Researcher: This site on a 4Fe-4S dicluster domain-containing protein mixes small nonpolar side chains, exposed backbone and scattered charges. How does a nanobody cover the greasy parts while satisfying the polar ones?

The target sequence is: MTMQQGFYFDQTVCTRCCTCIVACKDWHDVPAGPASYLRIKTVEKGVYPEVSVHHMFLSCYHCAEPVCVAACPAEAITKRSTDGIVVVDRDACLGKDSCGGACLDLCPYDAPQFGAEPDAKMQKCDFCIDRLEENKNPICVDACPFYALDAGPVEELRTRHGGAREVEGFNPDKVDPSLVVKPRIDTRGLKVQKIVTAPRPTQ

The starting nanobody is: QVQLQESGGGLVEAGGSLRLSCLGSGLFSEIHFVGWFRQAPGKEREFVASIILPLDKPNYADSVKGRFTISRDNAKNTVYLQMSSLKPEDTAVYYCAGALYGPRRVWGQGTQVTVSS

Predicted structure:
């Protein structure tokens, strides 16, 4: 019996080096441009010398209640019953200019992505299914030099790492994302000064 | 539990107009997306129009742009499809569908639209 696949992210060791993002784009042959399956959200709080920085791994979390599946007018997005991975059939996708991108608009994490080409087809993290079939981790996990990422059945991740489902700057929403986070908790009472998500869309 | 019911279909001559209604009951306030779809005999079901309710953001298939308008009345839990400049090619059973949080859509039973030449 296959259990719901998910991610673990350790906020305490992530440095925003973006190695995971580059590895993901390379593995999936994502062209240069605005589409990126992974992003790092950074929240800067406080005023020198009392400054804190938080990083958050943004991807598709292959939600237990994926609103993107129900909202796709072409029914191009499905949740696999065996491992809970949410996938897109790009041949069935109508394209952003044709459908307006309801999947992106409704995703709390902006996981659906579109390139710069006219009528771009949706693309997003697929949990590296090709690697999963060979009993390998997603490329982002293997690429992280600080070991901030892990992947596997969500229940096993919770047992192995503990962690939280909700942290400052990340809310599980009603979609029930398959993510466990080790929070960085040194931001008490500081005011947000800057929020940056990398990578940025190209012009 | 949400249920959807279409109404407003019928026979209309080419160039005419119809307004379809999609009435929601139950937990309609939990629906974030409503779409209209149609299926002609012997054809696959196709997308017509949709609205993302929290954003009031409509979208249309290319074949109906400029002729059809989707709108909503939150007080009545109803989404409308105003169809104008109707063509015989618009003949189909029209369905509305709603999305909540989850992988499944809720579908209405459909309403027949027939456009005579």
């Amino acid at each position: 019996m296959t259990m719901q696949q998910g991610f673990y992210f350790d906020q305490t060791v992530c440095t925003r080096c973006c190695t995971c993002i580059v590895a993901c784009k390379d593995w999936h042959d994502v062209p240069a441009g605005p589409a990126s399956y992974l992003r790092i959200k950074t929240v800067e709080k406080g005023v020198y010398p009392e400054v804190s920085v938080h990083h958050m791994f943004l991807s598709c979390y292959h939600c237990a209640e994926p609103v993107c599946v129900a909202a796709c007018p072409a029914e191009a997005i499905t949740k696999r019953s065996t491992d809970g991975i949410v996938v897109v059939d790009r041949d069935a996708c109508l394209g952003k200019d044709s459908c307006g991108g309801a999947c992106l608009d409704l995703c709390p994490y902006d996981a659906p992505q579109f390139g710069a080409e006219p009528d771009a087809k949706m693309q997003k993290c697929d949990f590296c299914i090709d690697r999963l079939e060979e009993n390998k981790n997603p490329i982002c996990v293997d690429a992280c030099p600080f070991y901030a990422l892990d992947a596997g059945p969500v229940e096993e991740l919770r047992t192995r790492h503990g962690g939280a489902r909700e942290v400052e700057g990340f809310n599980p929403d009603k979609v029930d994302p398959s993510l466990v986070v080790k929070p960085r908790i040194d931001t008490r009472g500081l005011k947000v000064q800057k929020i940056v998500t990398a990578p940025r869309p190209t012009q | 539990q949400v249920q959807l019911q279409e109404s407003g279909g019928g026979l209309v001559e080419a160039g005419g107009s119809l307004r379809l209604s999609c009435l929601g009951s139950g937990l309609f306030s939990e629906i974030h997306f409503v779409g209209w779809f149609r299926q002609a005999p012997g054809k696959e079901r196709e997308f017509v129009a949709s609205i993302i309710l929290p954003l009031d953001k409509p979208n249309y298939a290319d074949s109906v742009k400029g002729r059809f308008t989707i709108s909503r009345d939150n007080a009545k839990n109803t989404v409308y499809l105003q169809m104008s400049s109707l063509k015989p090619e618009d003949t189909a059973v029209y369905y509305c569908a709603g999305a909540l949080y989850g992988p499944r859509r809720v579908w209405g039973q459909g309403t027949q639209v027939t456009v005579s030449s």

Modeller: All structures and binding outcomes here are model predictions, with no assay behind them. Numbering is sequential along each chain, without an antibody scheme. Each mutant is compared with the parent sequence, meaning the best design so far.

Researcher: Does K57Q, in CDR2, outperform the parent sequence?

Modeller: No, it is predicted to underperform. Lys57 forms a salt bridge with the target's Asp105, which neutral glutamine cannot do. The mutant has no reliable pose.

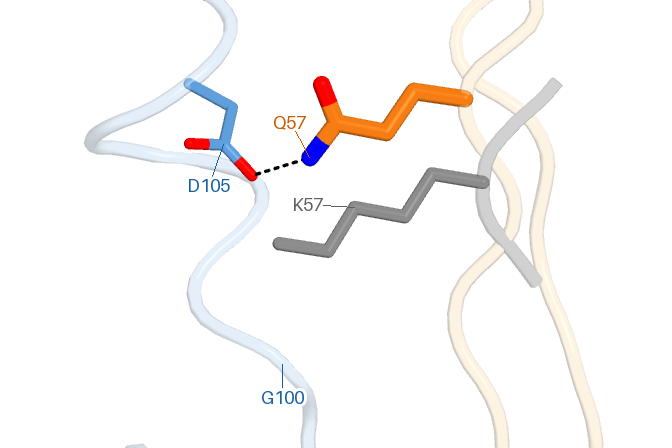
K57Q near target Gly100 and Asp105, with the old side chain gray, the new one orange and target residues blue. Throughout, dashed lines are the polar contacts of just the one model drawn; the text follows the consensus of the predictions, so the two can differ.

Researcher: After K57R, is binding more or less avid?

Modeller: Less avid, the model suggests, and again the placement is uncertain. Arginine keeps the charge, so lysine's size or flexibility probably matters too. Lys57 stays.

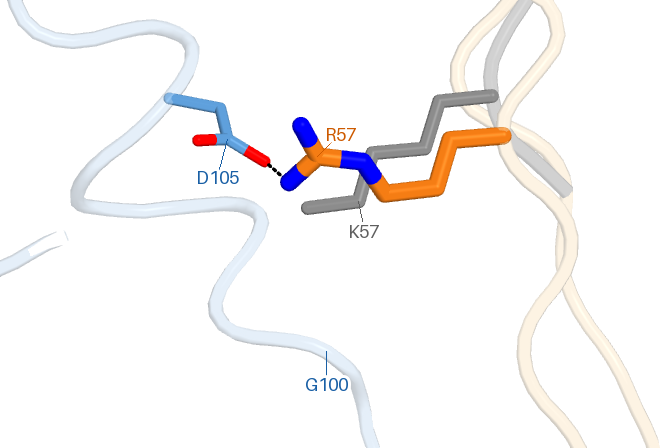
K57R near target Gly100 and Asp105.

Researcher: Give me a call on E30K, in CDR1: keep, cut or indifferent?

Modeller: Cut; predicted binding worsens. Glu30 pairs with the target's Lys174, and a lysine would presumably repel it, though no dependable pose emerges.

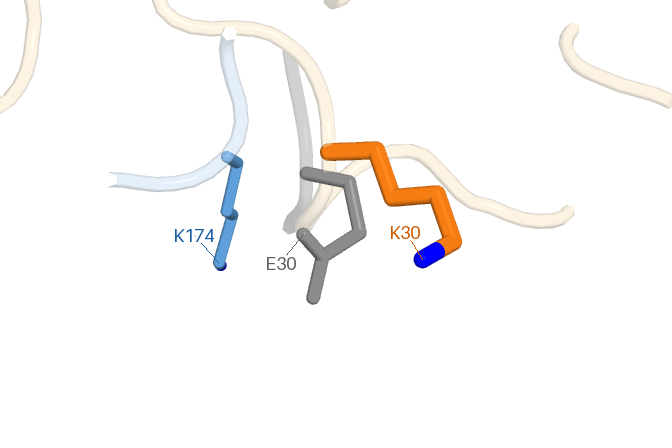
E30K near target Lys174.

Researcher: What consequence does N59I, in CDR2, have?

Modeller: Computed binding becomes weaker. Asn59 rests against the target's Cys99 and Gly100 and hydrogen-bonds to the Cys99 backbone. Isoleucine's side chain cannot make that bond, which may be why the mutant is not placed convincingly.

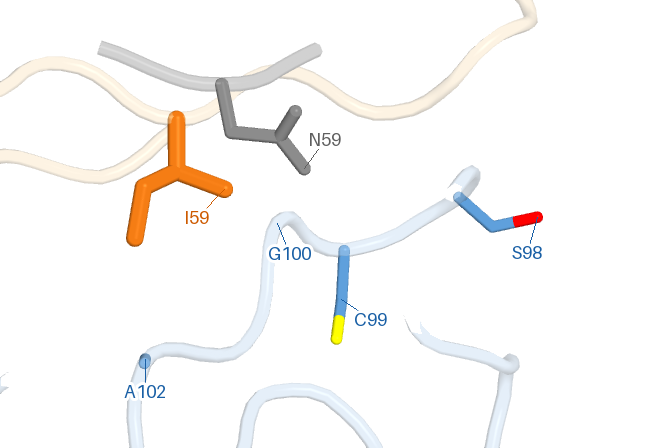
N59I near target Ser98, Cys99, Gly100 and Ala102.

Researcher: Is I52A, also in CDR2, tolerated?

Modeller: No, predicted affinity is lost. Ile52 lies against Ala102, Asp105 and Leu106 on a target helix. Alanine is probably too short to cover them, although its pose is unresolved.

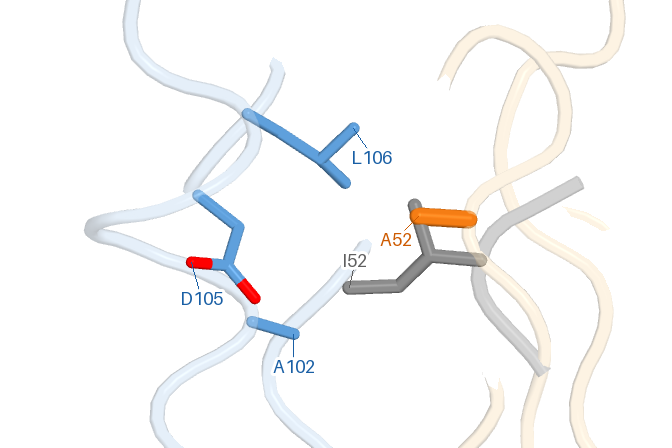
I52A near target Ala102, Asp105 and Leu106.

Researcher: Does F33W, in CDR1, outperform the parent sequence?

Modeller: Yes, by a wide predicted margin. Phe33 touches the target's Ala71, Ala102 and Leu106, whereas Trp33 contacts Ala71 and Pro73. Aromatic rings pack well against proline, and the larger indole may supply that fit. Trp33 joins the parent sequence.

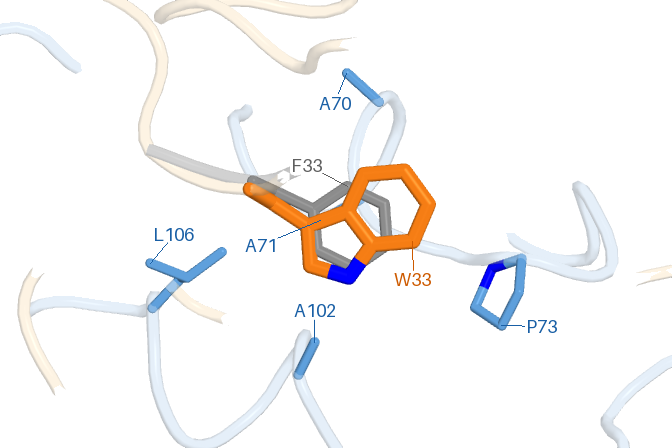
F33W near target Ala70, Ala71, Pro73, Ala102 and Leu106.

Researcher: After W33Y, is binding more or less avid?

Modeller: Far less avid, in the model. Tyrosine gives up the target's Pro73 and contacts Ala71, Ala102 and Leu106, as phenylalanine does. Binder Asn59 also loses a hydrogen bond to the target's Ser98 backbone, and binder Pro103 leaves target Pro66. Trp33 stays.

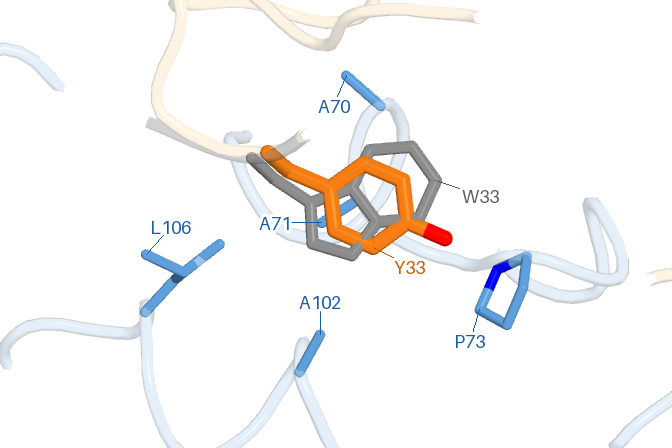
W33Y near target Ala70, Ala71, Pro73, Ala102 and Leu106.

Researcher: Your call on A99T, in CDR3?

Modeller: Cut; predicted binding worsens sharply. Binder Ala99 nestles against the target's helical Ala70 and Ala71. The mutant lacks a trustworthy pose, but a branched, polar side chain plausibly crowds that spot.

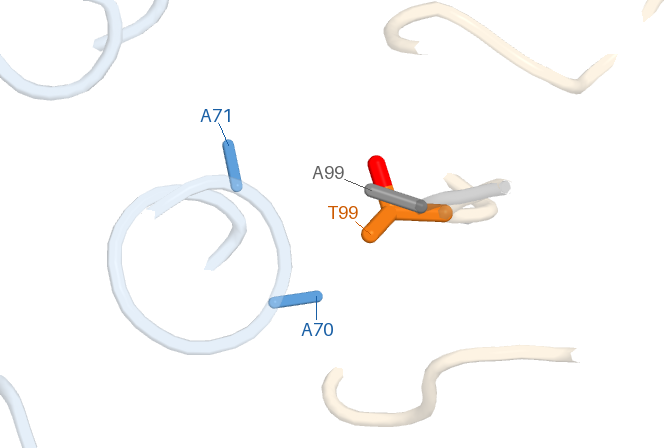
A99T overlaid on the parent's pose, near target Ala70 and Ala71.

Researcher: What consequence does I52V have?

Modeller: Predicted binding becomes stronger. Valine keeps isoleucine's contacts with the target's Ala102, Asp105 and Leu106, while binder His32 and Pro54 now also reach Leu106. Removing one carbon may let the loops settle closer. Val52 is carried forward alongside Trp33.

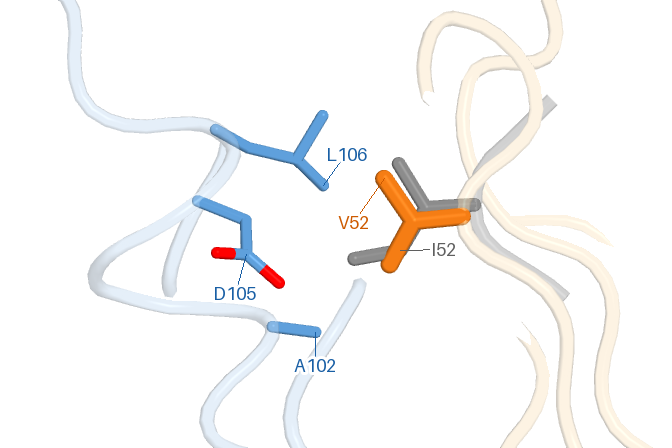
I52V near target Ala102, Asp105 and Leu106.

Researcher: Is W33F tolerated in this background?

Modeller: No, much of the predicted affinity is lost. Phenylalanine touches the target's Ala71 and Ala102 but misses Pro73, and binder Arg105 loses a salt bridge to target Glu75. Both smaller aromatics miss the proline, which supports its role in tryptophan's advantage.

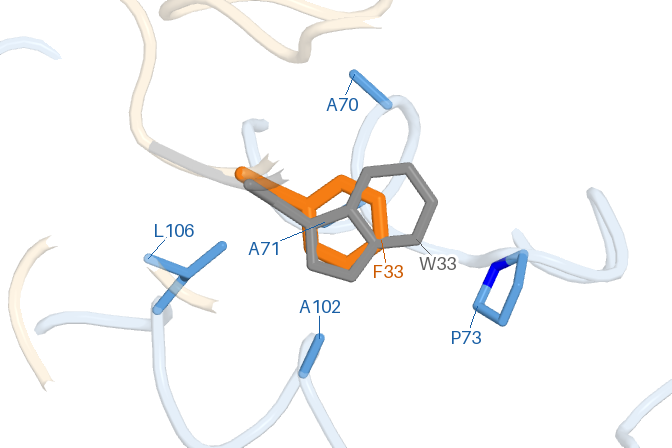
W33F near target Ala70, Ala71, Pro73, Ala102 and Leu106.

Researcher: Does G102L, in CDR3, outperform the parent sequence?

Modeller: No, it is predicted to underperform badly. Binder Gly102 makes a backbone-to-backbone hydrogen bond with the target's Glu65. Leucine loses it and only grazes Glu65 and Ala70, adding bulk with little packing.

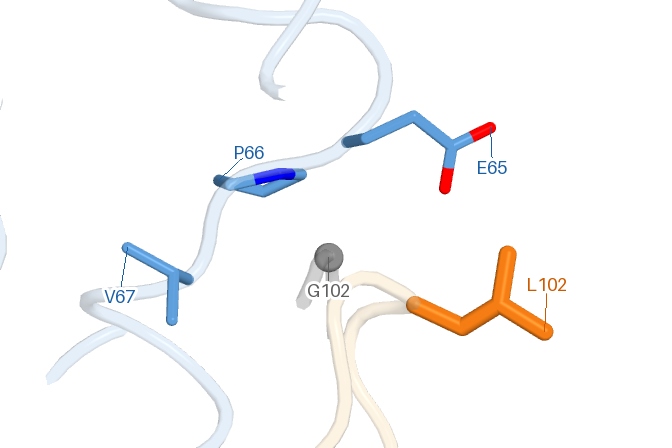
G102L near target Glu65, Pro66 and Val67.

Researcher: After V52N, is binding more or less avid?

Modeller: Much less avid, by prediction, with no settled pose. Asparagine is near valine in size, but its polar amide probably suits the target's nonpolar Ala102 and Leu106 poorly.

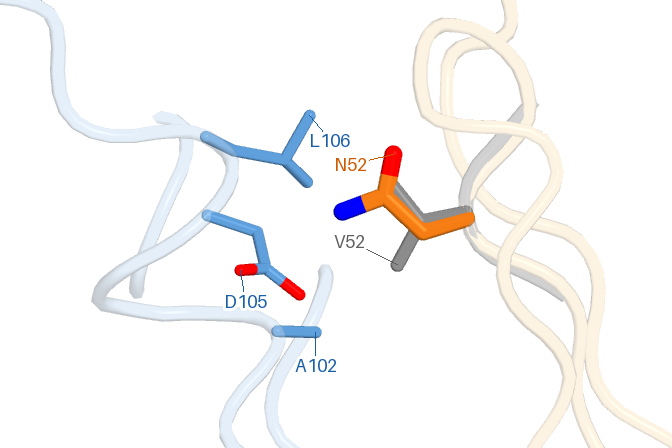
V52N overlaid on the parent's pose, near target Ala102, Asp105 and Leu106.

Researcher: Keep, cut or indifferent on G102R?

Modeller: Cut; computed binding is far worse. Arginine trades the backbone bond for packing and a salt bridge with the target's Glu65. However, binder Pro103 loses target Val69, and binder Arg105 loses target Glu75. Given the leucine result, this loop may need glycine's small size or backbone freedom.

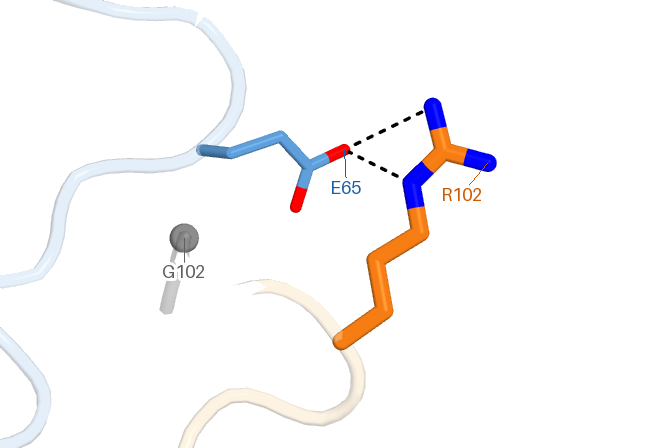
G102R near target Glu65, with the old binder overlaid on the new pose.

Researcher: What consequence does P54T, in CDR2, have?

Modeller: Essentially none; predicted binding is unchanged. Proline rests on the target's Leu106 and threonine merely brushes it, so this contact seems dispensable. The parent sequence retains Pro54.

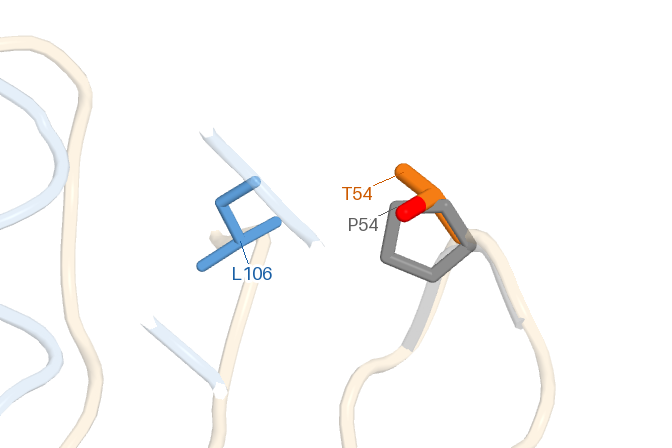
P54T near target Leu106.

Researcher: Is the neighbouring substitution L55I tolerated?

Modeller: Yes, with predicted affinity about the same. Both isomers lean on the target's Asp105. Binder Arg105 loses its bridge to target Glu75 here too, so that loss alone is unlikely to explain the earlier drops. Leu55 stays.

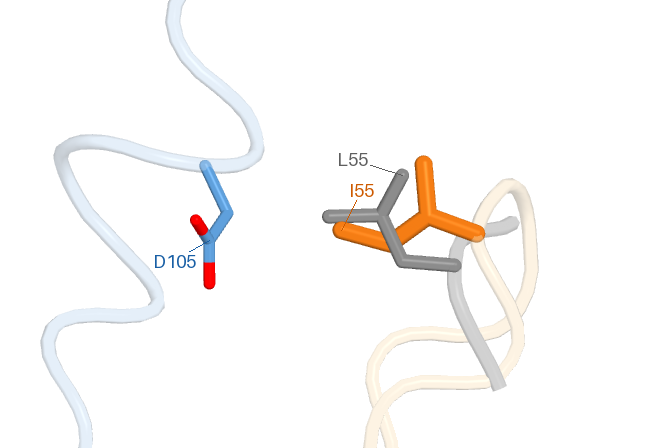
L55I near target Asp105.

Researcher: Does S50N, in CDR2, outperform the parent sequence?

Modeller: No, it is predicted to fall far short. Serine scarcely meets the target's Cys99, and asparagine scarcely meets Ala102, but the surroundings shift. Binder Trp33 and Lys65 gain hydrogen bonds to the backbone of target Ala71 and Asp97, respectively. Against that, binder Asn59 loses its bonds to target Ser98 and Cys99, Val52 leaves target Asp105, and binder Asp62 nears the like-charged target Asp119. The larger side chain may dislodge CDR2.

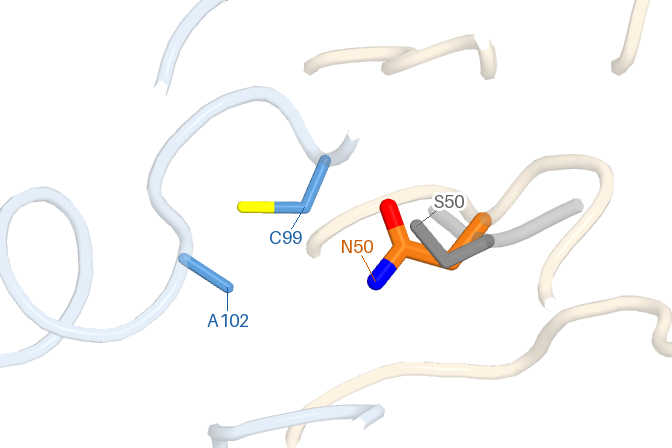
S50N near target Cys99 and Ala102.

Researcher: After V52F, is binding more or less avid?

Modeller: Far less avid, the model indicates, and it cannot place the mutant securely. A phenyl ring is probably too bulky for the space valine fills against the target's Ala102, Asp105 and Leu106.

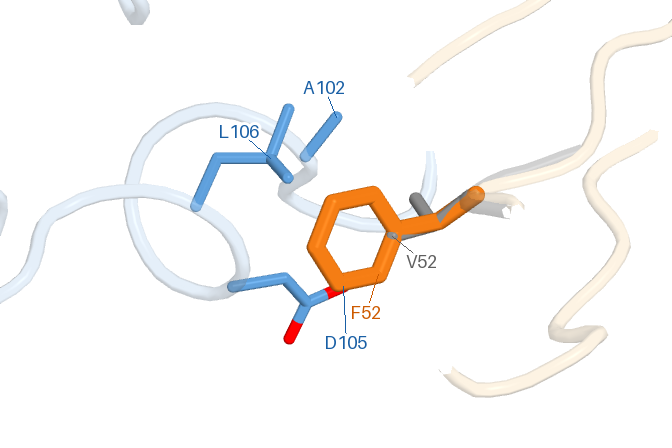
V52F overlaid on the parent's pose, near target Ala102, Asp105 and Leu106.

Researcher: And your call on H32V, in CDR1?

Modeller: Keep; predicted binding improves. Histidine touches the target's Val67 and Leu106. Valine keeps only Leu106, a good nonpolar match, while binder Tyr101 picks up Val67. Binder Gly102 loses its backbone bond to target Glu65, so losing that bond probably does not by itself explain the Gly102 mutants.

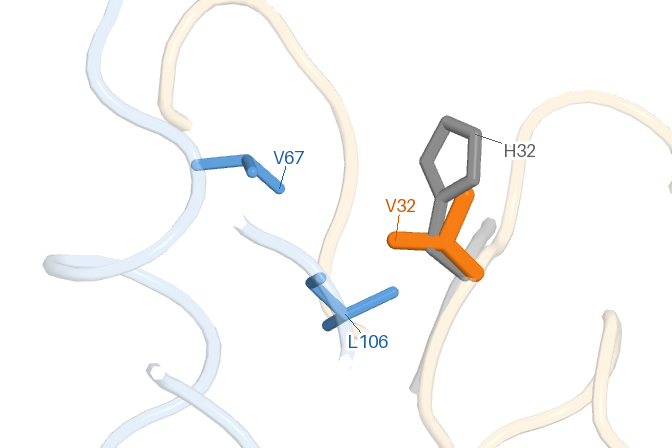
H32V near target Val67 and Leu106.

Researcher: Which design comes out best overall?

Modeller: The one carrying H32V, F33W and I52V. It is predicted to bind far better than the start, with a confidently modelled interface.

Its sequence is: QVQLQESGGGLVEAGGSLRLSCLGSGLFSEIVWVGWFRQAPGKEREFVASIVLPLDKPNYADSVKGRFTISRDNAKNTVYLQMSSLKPEDTAVYYCAGALYGPRRVWGQGTQVTVSS

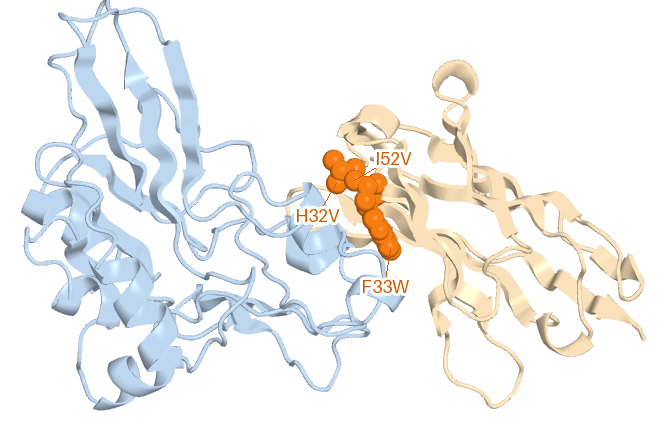
The final complex, with the target pale blue, the binder pale orange and the side chains that differ from the start as orange spheres.

Researcher: So what does this target want from a binder?

Modeller: The predictions favor closely sized nonpolar side chains flanked by specific polar partners. Trp33 covers the target's Ala71 and Pro73, with framework Phe37 and Phe47 also on that proline. Val52 fits against target Ala102, Asp105 and Leu106, and Val32 adds to the Leu106 contact. Around them, the predictions favor Glu30 opposite target Lys174, Lys57 opposite target Asp105, and Asn59 bonding to the backbone of target Ser98 and Cys99. In CDR3, Tyr101, Pro103 and Arg105 also make contacts, though no substitution probes them. Positions 54 and 55 accept the modest changes tried.

The predictions argue against smaller aromatics at binder position 33, tiny, polar or bulky residues at 52, and replacing the polar partners, even lysine with arginine. They also disfavor enlarging the binder's Ser50, Ala99 or Gly102, even where doing so brings a new salt bridge or hydrogen bond.